The starting design is an antibody Fv that sits across helices and strands of its target, an HTH cro/C1-type domain-containing protein.

Target: MIDRPAQAGRYRHHRYRLAALFHHHHHNNHRETHHMTTTETAVEAPVEVYPPTYTEGLGELVRAHRMYLGLSQRDLAARLGMDRRDYQHIETGRDKCPPGLISKLDALSDEFAEQVDKVIAEAIASGGITIAVSNSGEPQDEWDRLVAGRAAIETDAEAPITLTIVGKQTTGRFAR

Starting design: VH: DVQLKQSGPGLVQPSQSLSITCTVSGFSLTEYIVHWVRQSPGKGLEWLGVIWPNGNTKYNAAFISRLTISKDNSKSQVFFKMNSLQANDTGIYYCGRRNPPVSLDYWGQGTSVTVSS VL: DIQMTQTTSSLSASLGDRVTISCRASQNISRFLNWYQQKPDGTVKLLISYASHLESGVPSRFSGSGSGTDYSLTISNLEQEDIATYFCQQNNLIPYTFGGGTKLEIK

Here is the predicted structure of the unmutated complex.
Amino acid sequence: MIDRPAQAGRYRHHRYRLAALFHHHHHNNHRETHHMTTTETAVEAPVEVYPPTYTEGLGELVRAHRMYLGLSQRDLAARLGMDRRDYQHIETGRDKCPPGLISKLDALSDEFAEQVDKVIAEAIASGGITIAVSNSGEPQDEWDRLVAGRAAIETDAEAPITLTIVGKQTTGRFAR
Amino acid sequence: DVQLKQSGPGLVQPSQSLSITCTVSGFSLTEYIVHWVRQSPGKGLEWLGVIWPNGNTKYNAAFISRLTISKDNSKSQVFFKMNSLQANDTGIYYCGRRNPPVSLDYWGQGTSVTVSS
Amino acid sequence: DIQMTQTTSSLSASLGDRVTISCRASQNISRFLNWYQQKPDGTVKLLISYASHLESGVPSRFSGSGSGTDYSLTISNLEQEDIATYFCQQNNLIPYTFGGGTKLEIK
């Protein structure tokens, strides 16, 4: 995480959360991946027993990242290098969230947010811009389309972003 | 179809001015950002400047004293003018369209400029 | 200004090889790093944006990686058409700056 985003005051409060995977979370980013909630009641010693964390709430956090990005389960699973059904079982809480998955999602969401912020900054510098997006279905084009769309929603009212669709779905770009 | 077509002289005398016109089609200069880049034997690729849809410009500090970028939206033309050329300004000059988050997605064909010493 | 360094100016490889071209920035550029291909006839093509995003129509044997100050372009299964000079470019801060280029030749 960039440690001081006071400057991004408009919306960046969302990015304080985990972008530094460091401190607010450097602190002890123990989203322990425990399987199954145990049914036991503590038999005592005064020693605190941490609850299992391997499935509770982590599926909802995984889903929250996907919803923030705007990706389908299929597209996010592919981007994570996961089988779609395995991903779905993690998101619903049926299966354990594997080690490192939350960190990958944090990085992906931060990457997305950085791109959105940069697009907005360009719009502000210009007093507004137009962005041509492709609906080809290609993963890169879909990511770029999501970035542009989020930027268009979040931009300054005095710096509008107008979205247009590029021609034929199967032909891609020109001049290359 | 998006195109950027460049025109301008290929041979320039030392201390003279270079003028290149980038004529665009398939998009409006009131909507898209245009950048200028050159490639020279001594310096490789260099970003020179940008003109935004609202007409604002920004230049590489190394060129700001002698470079002017302007445009005529109704003619779909971007104008590049650089004064006081010297031999090390020899190179190929390009205009390119910005389409965030993609970098420059369409480039002009380039204008080869030779400054004879 | 942000300095972009490609320490390898020329590289020879055989068809089918895997080739990696490196690029280093003088400061963090937050993955705002592009890769361009310049063919011998002078034409320039954007291959990769934002460090790793492959542009439409670019063969999947091209890939990019990196973060912070260190970035790379990888070409797997090298083909004859890949004879070109490859440039990295940062677009994090104006003035945008380019690496010196890596000329790729086929043995």
């Amino acid at each position: 995480m960039i440690d001081r985003p006071a400057q991004a005051g408009r919306y960046r409060h969302h990015r304080y959360r985990l972008a530094a995977l460091f401190h607010h979370h450097h602190h002890n980013n123990h989203r322990e991946t425990h399987h199954m909630t145990t049914t036991e009641t503590a038999v005592e010693a005064p020693v605190e027993v941490y609850p299992p964390t391997y499935t509770e709430g982590l599926g909802e956090l995984v889903r929250a990242h996907r919803m923030y990005l705007g990706l389908s389960q299929r597209d996010l699973a592919a981007r994570l290098g996961m089988d779609r059904r395995d991903y779905q079982h993690i998101e619903t809480g049926r299966d354990k969230c594997p080690p490192g998955l939350i960190s990958k999602l944090d990085a992906l969401s931060d990457e997305f947010a950085e791109q959105v912020d940069k697009v907005i900054a360009e719009a502000i510098a210009s007093g507004g811009i137009t962005i041509a997006v492709s609906n080809s279905g290609e993963p890169q084009d879909e990511w770029d389309r999501l970035v542009a769309g989020r930027a268009a929603i979040e931009t300054d009212a005095e710096a509008p972003i107008t979205l247009t669709i590029v021609g034929k779905q199967t032909t891609g770009r020109f001049a290359r | 179809d998006v195109q950027l077509k460049q025109s301008g002289p290929g041979l320039v005398q030392p201390s003279q001015s270079l003028s290149i016109t980038c004529t665009v089609s398939g998009f409006s200069l009131t909507e898209y950002i245009v950048h200028w880049v050159r490639q020279s034997p001594g310096k490789g690729l260099e970003w020179l400047g940008v003109i935004w849809p609202n007409g604002n410009t920004k230049y590489n500090a190394a060129f700001i004293s002698r470079l002017t970028i302007s445009k005529d939206n109704s003619k779909s033309q971007v104008f590049f003018k650089m004064n006081s050329l010297q031999a090390n300004d020899t190179g190929i000059y390009y205009c390119g369209r910005r389409n965030p988050p993609v970098s420059l997605d369409y480039w002009g064909q380039g204008t080869s400029v030779t400054v004879s010493s | 200004d942000i300095q972009m360094t490609q320490t390898t100016s020329s590289l020879s490889a055989s068809l089918g090889d895997r080739v990696t071209i490196s690029c280093r920035a003088s400061q963090n550029i937050s993955r705002f790093l592009n890769w361009y291909q310049q063919k011998p006839d002078g034409t320039v093509k954007l291959l990769i944006s934002y460090a790793s995003h492959l542009e439409s129509g670019v063969p999947s044997r091209f890939s990019g990686s990196g973060s912070g100050t260190d970035y790379s372009l990888t070409i797997s299964n090298l083909e004859q058409e890949d004879i070109a000079t490859y440039f990295c470019q940062q677009n994090n801060l104006i003035p945008y700056t380019f690496g010196g280029g890596t000329k790729l030749e086929i043995k």

All structures here are predictions, and the binding outcomes are computed from them, not measured. Binder residues are marked HC (heavy chain) or LC (light chain) and numbered sequentially along each chain. Unmarked residues belong to the target.

The first two heavy-chain loops cover the target from A125 to A132. In the third, HC R98 forms a salt bridge with E122, while HC P100 and HC P101 meet the hydrophobic V119, I131 and V147. The light chain lies along a polar helix face, E111 to K118, and reaches Q140 and W143. Each round alters the template, meaning the best design so far.

## Round 1: LC 53

LC H53 rests against Q140 and W143. Does LC H53→D reduce affinity?

Result: Yes, predicted affinity drops sharply, and the template stays. No reliable pose emerges. Aspartate may lose the ring contact with W143 while bringing negative charge near D144.

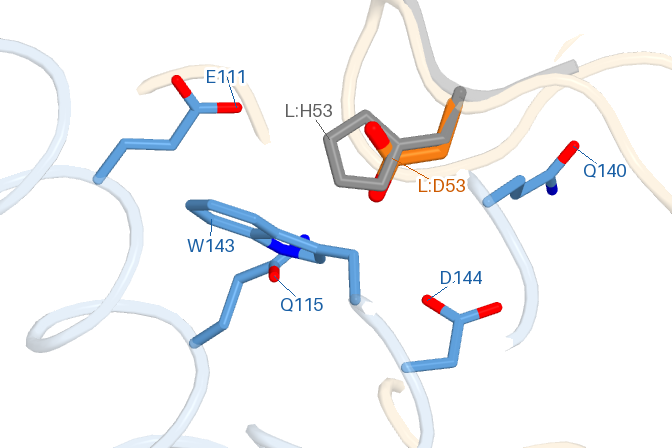
LC H53→D on the template's pose, with the old side chain gray, the new one orange, and target residues including Q140, W143 and D144 blue. Dashes in these pictures mark polar contacts in a single prediction; the discussion ignores those that don't recur across predictions.

## Round 2: HC 100, LC 32 and 49

HC P100 touches V119 and I131, LC F32 covers E114, Q115 and K118, and the framework residue LC S49 has no lasting contact. With HC P100→N, LC F32→V and LC S49→A, would the binder hold more firmly?

Result: No, far less firmly in the prediction, with no dependable placement. Polar asparagine may suit the hydrophobic patch poorly, though the three effects cannot be separated.

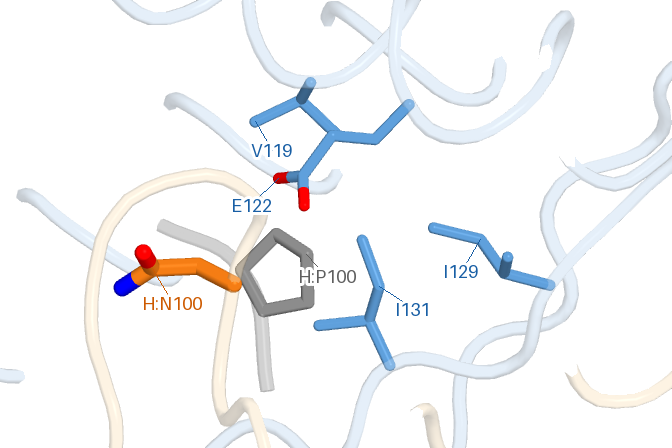
HC P100→N on the template's pose, near V119, I129 and I131.

## Round 3: HC 53

HC P53, in the second heavy-chain loop, leans on I129. What happens to affinity with HC P53→W?

Result: Computed affinity falls steeply, and the pose is uncertain. Tryptophan may be too bulky here, or the loop may need proline's rigidity.

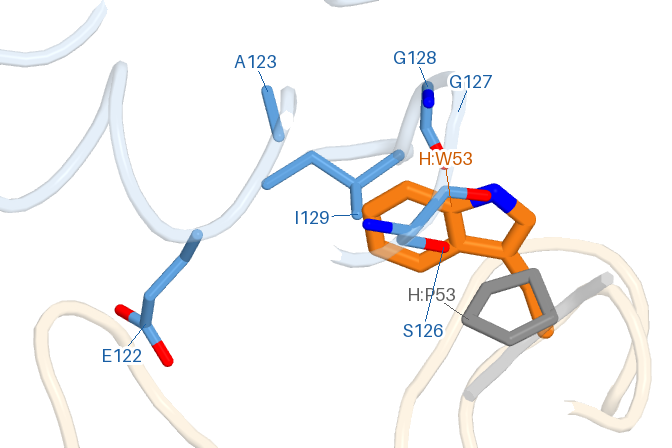
HC P53→W on the template's pose, beside S126 through I129.

## Round 4: HC 101

HC P101 lies against D144 and V147. Does HC P101→N reduce affinity?

Result: Yes, modelled affinity is much lower, without a trustworthy pose. Asparagine plausibly loosens the loop and offers V147 a poorer nonpolar partner.

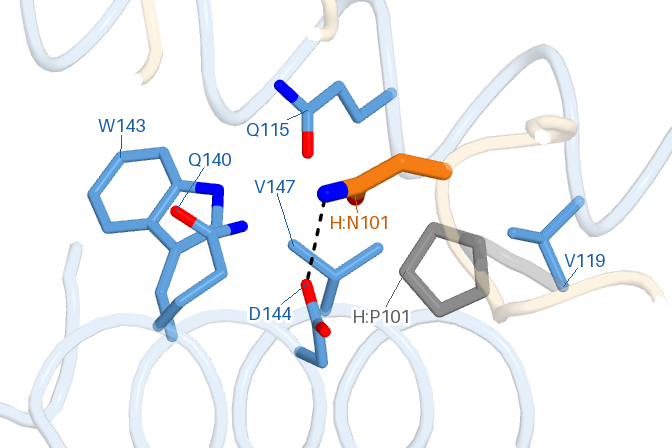
HC P101→N near V119, D144 and V147.

## Round 5: HC 33

HC I33, in the first heavy-chain loop, contacts I129. With HC I33→V, would the binder hold more firmly?

Result: Yes, a firmer hold is predicted, and this becomes the template. Valine only grazes E122 and I129, and the binder shifts. HC W52 gains a hydrogen bond to E122, and HC E31 trades its backbone bond with T130 for a hydrogen bond to T164. HC Y32 loses its packing against T130, as does HC N54 against S126. The benefit may come from this repositioning.

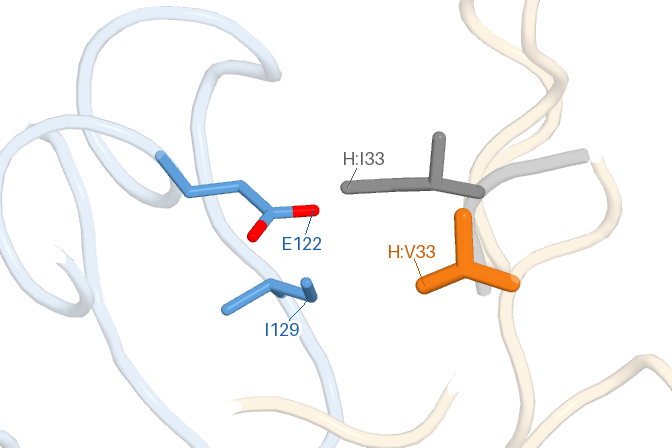
HC I33→V beside E122 and I129.

## Round 6: LC 30

LC S30, in the first light-chain loop, just brushes E114. What happens to affinity with LC S30→A?

Result: Predicted affinity plunges, so the round 5 template stays. The pose is unresolved, and such a slight original contact does not explain the loss.

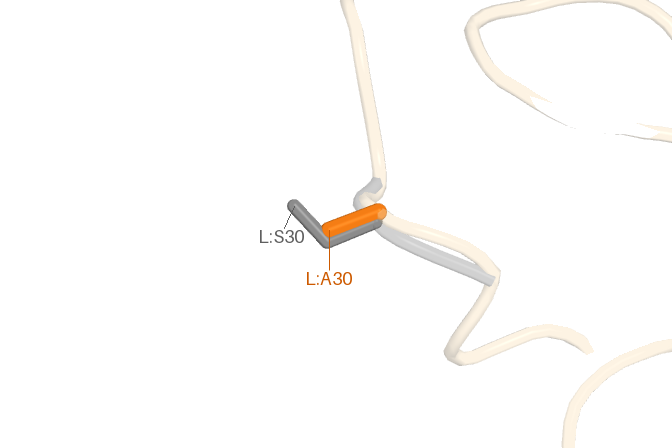
LC S30→A, with no target residue close enough to draw.

## Round 7: HC 52 and 100, LC 53

HC W52 bonds to E122 and covers A125, S126 and I129. HC P100 now touches I129, while LC H53 hydrogen-bonds to Q140 and meets W143. Do HC W52→H, HC P100→Y and LC H53→T reduce affinity?

Result: Yes, computed affinity decreases greatly, and no convincing complex forms. Shrinking two contact residues while enlarging a third probably spoils the fit.

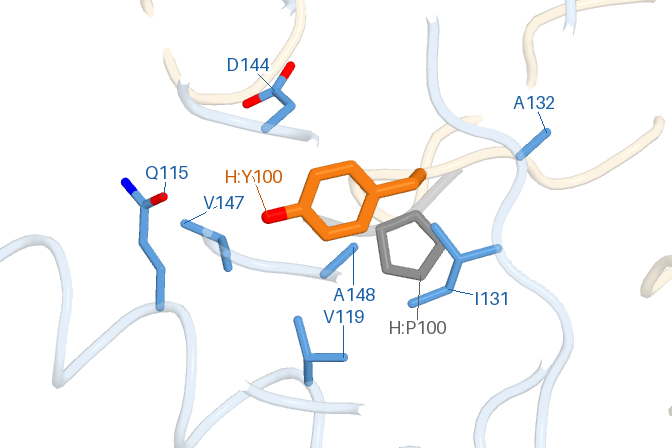
HC P100→Y near V119, I131 and V147.

## Round 8: HC 52, LC 31 and 50

HC W52 bonds to E122, LC R31 forms a salt bridge with E111, and LC Y50 bonds to E114 while touching E111 and Q115. With HC W52→Y, LC R31→Y and LC Y50→R, would the binder hold more firmly?

Result: No, the modelled hold is weaker. In a shifted pose, HC Y52 touches only S126, and LC Y31 meets E111 without a charge pair. LC R50 bonds to Q115 and forms a salt bridge with D144, but these gains apparently fail to cover the losses.

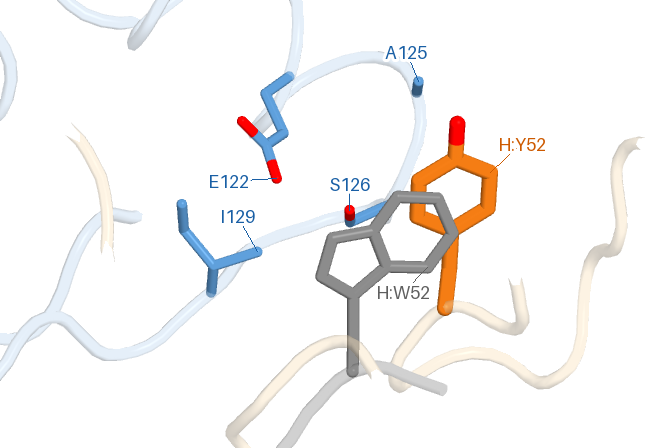
HC W52→Y beside E122, A125, S126 and I129.

## Round 9: HC 33, LC 94 and 96

HC V33 grazes E122 and I129. LC I94 and LC Y96, in the third light-chain loop, make no consistent target contact. What happens to affinity with HC V33→I, LC I94→V and LC Y96→F?

Result: Predicted affinity rises greatly, and all three changes enter the template. The restored HC I33 only brushes E122, and neither light-chain position gains a stable contact. Elsewhere, HC P100 moves from I129 to V119, and K118 gains a hydrogen bond from LC N92 while losing one from the LC N91 backbone. The effect seems indirect, perhaps through how the loops pack together.

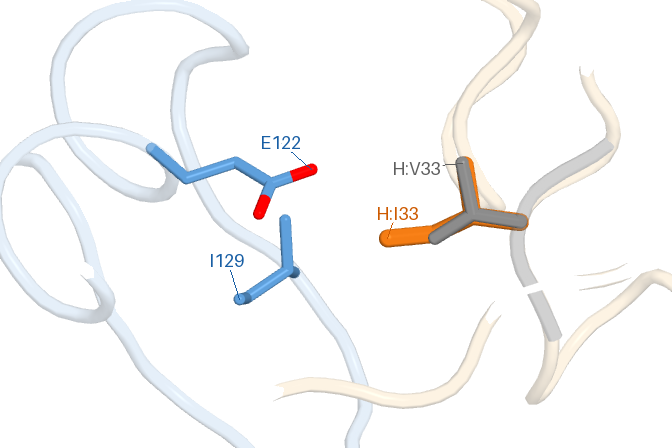
HC V33→I beside E122 and I129.

## Round 10: LC 53

LC H53 still bonds to Q140 and rests on W143. Does LC H53→K reduce affinity?

Result: Yes, expected affinity decreases, and the round 9 template stays. Lysine loses both contacts and scarcely reaches D144. With either charge faring worse here, histidine's compact polar ring is probably what fits.

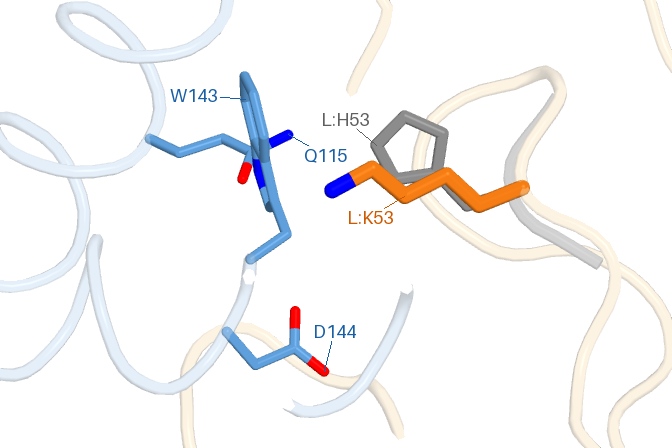
LC H53→K near Q115, W143 and D144, with the template laid onto the new pose.

## Round 11: HC 98 and 100, LC 53

HC R98 pairs with E122, HC P100 meets V119 and I131, and LC H53 engages Q140 and W143. With HC R98→E, HC P100→Y and LC H53→F, would the binder hold more firmly?

Result: No, the computed hold is far weaker, with no credible pose. Glutamate could repel E122, tyrosine could crowd the patch, and phenylalanine cannot supply histidine's hydrogen bond.

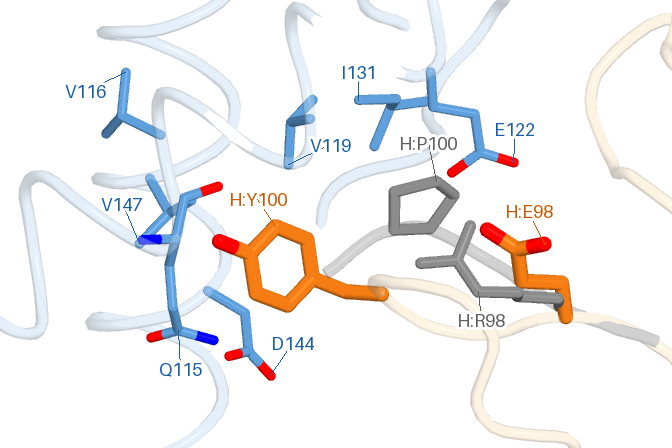
HC P100→Y and HC R98→E on the template's pose, near V119, E122 and I131.

## Round 12: LC 31

LC R31 lies against E111 in a salt bridge. What happens to affinity with LC R31→H?

Result: Modelled affinity falls sharply. The binder shifts, and histidine hydrogen-bonds to E114 instead. Shorter and mostly neutral, it probably cannot replace arginine's reach and charge.

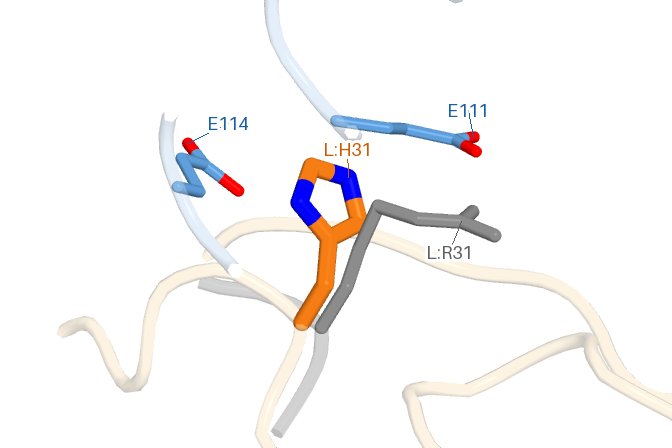
LC R31→H beside E111 and E114.

## Round 13: HC 99 and 101, LC 31

HC N99 bonds to the A132 backbone, HC P101 touches D144 and V147, and LC R31 pairs with E111. Do HC N99→F, HC P101→F and LC R31→K reduce affinity?

Result: Yes, a large decrease is predicted, and the placement is unclear. Lysine keeps the charge, so the two bulky rings are plausible causes, although neither is tested alone.

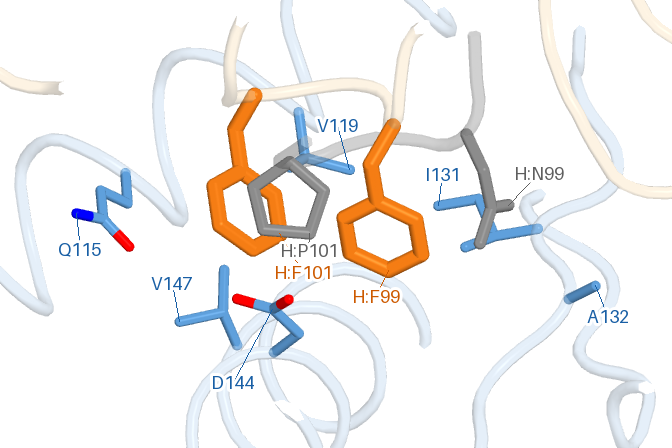
HC P101→F and HC N99→F near A132, D144 and V147.

## Round 14: HC 31 and 102, LC 31

HC E31 touches T130 and bonds to T164, HC V102 skims D144, and LC R31 pairs with E111. With HC E31→V, HC V102→Y and LC R31→G, would the binder hold more firmly?

Result: No, much less firmly by prediction. HC V31 contacts T130, A132 and T164, and HC Y102 bonds to D144, which HC P101 leaves. LC G31 has no lasting contact. The lost salt bridge may contribute, as round 12 suggests.

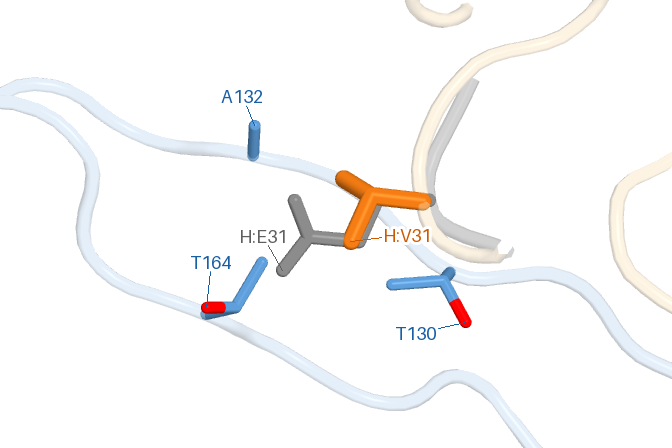
HC E31→V beside T130, A132 and T164.

## Round 15: HC 54 and 100, LC 53

HC N54 bonds to the backbone of S126 and G128, HC P100 meets V119 and I131, and LC H53 meets Q140 and W143. What happens to affinity with HC N54→K, HC P100→D and LC H53→K?

Result: Computed affinity falls a long way. The binder docks differently, with HC K54 pairing with target D95 close to the like-charged R94. HC D100 grazes target G100, and LC K53 has no regular partner. The new charges probably suit the original site poorly.

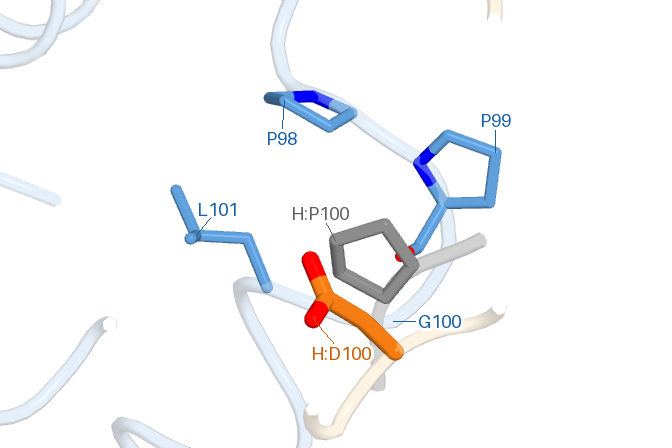
HC P100→D near target P98 through L101, with the template laid onto the new pose.

## Round 16: LC 32

LC F32 spreads over E114, Q115 and K118. Does LC F32→S reduce affinity?

Result: No, predicted affinity seems steady, though the template keeps phenylalanine. Serine hydrogen-bonds to K118, and LC Y50 gains packing against E114 and K118, while LC N92 loses its backbone bond to K118. These trades may roughly cancel.

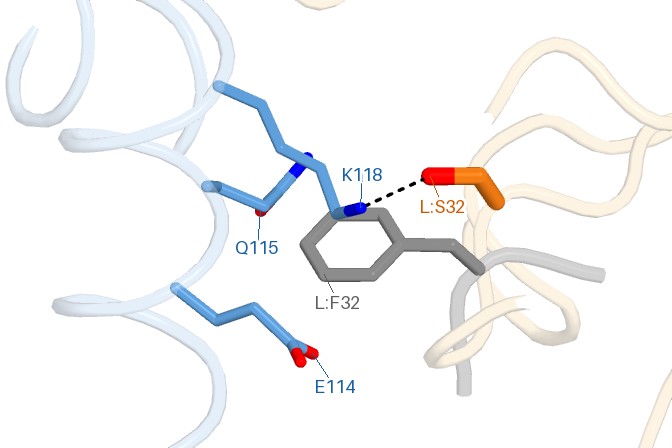
LC F32→S beside E114, Q115 and K118.

## Round 17: HC 54, 100 and 102

HC N54 bonds to the backbone of S126 and G128, HC P100 sits on V119 and I131, and HC V102 skims D144. With HC N54→T, HC P100→M and HC V102→Y, would the binder hold more firmly?

Result: No, the modelled hold is much weaker, and no clear pose results. Methionine is also hydrophobic, so proline's shape may matter, but either accompanying change could be responsible.

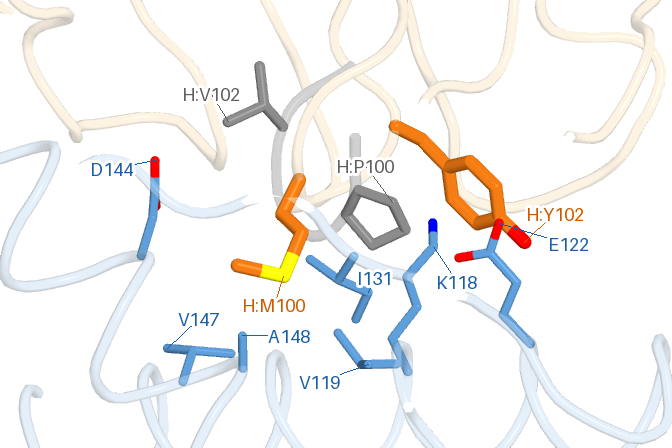
HC P100→M and HC V102→Y near V119, I131 and D144.

## What the predictions favor

The highest-ranked design comes from round 9: VH: DVQLKQSGPGLVQPSQSLSITCTVSGFSLTEYIVHWVRQSPGKGLEWLGVIWPNGNTKYNAAFISRLTISKDNSKSQVFFKMNSLQANDTGIYYCGRRNPPVSLDYWGQGTSVTVSS VL: DIQMTQTTSSLSASLGDRVTISCRASQNISRFLNWYQQKPDGTVKLLISYASHLESGVPSRFSGSGSGTDYSLTISNLEQEDIATYFCQQNNLVPFTFGGGTKLEIK

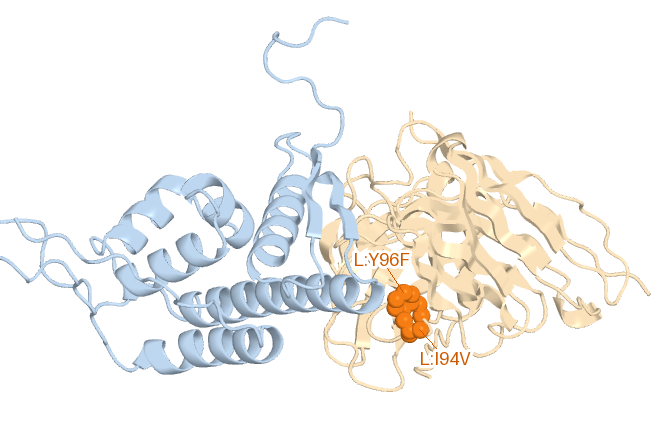
The final complex, with the target pale blue, the binder pale orange and side chains that differ from the start as orange spheres.

This design is predicted to bind far better than the start. Because HC 33 returns to isoleucine, that gain belongs to LC I94→V and LC Y96→F as a pair, although neither steadily touches the target.

In the heavy chain, the predictions favor compact, rigid prolines at HC 53, by the target's strand, and HC 101, against V147. Combined changes suggest, less certainly, keeping HC P100 on V119 and I131, aromatic HC W52 and positive HC R98 at E122, and the amides of HC N54 and HC N99 on the target backbone.

In the light chain, they favor arginine at LC 31 for E111, histidine at LC 53 for Q140 and W143, and serine over alanine at LC 30. LC Y50 and LC N92 supply hydrogen bonds along the polar helix, while LC 32 accepts phenylalanine or serine. The predictions argue against bulky or polar replacements for the contact prolines, a charged residue at LC 53, and giving up the salt bridge to E111.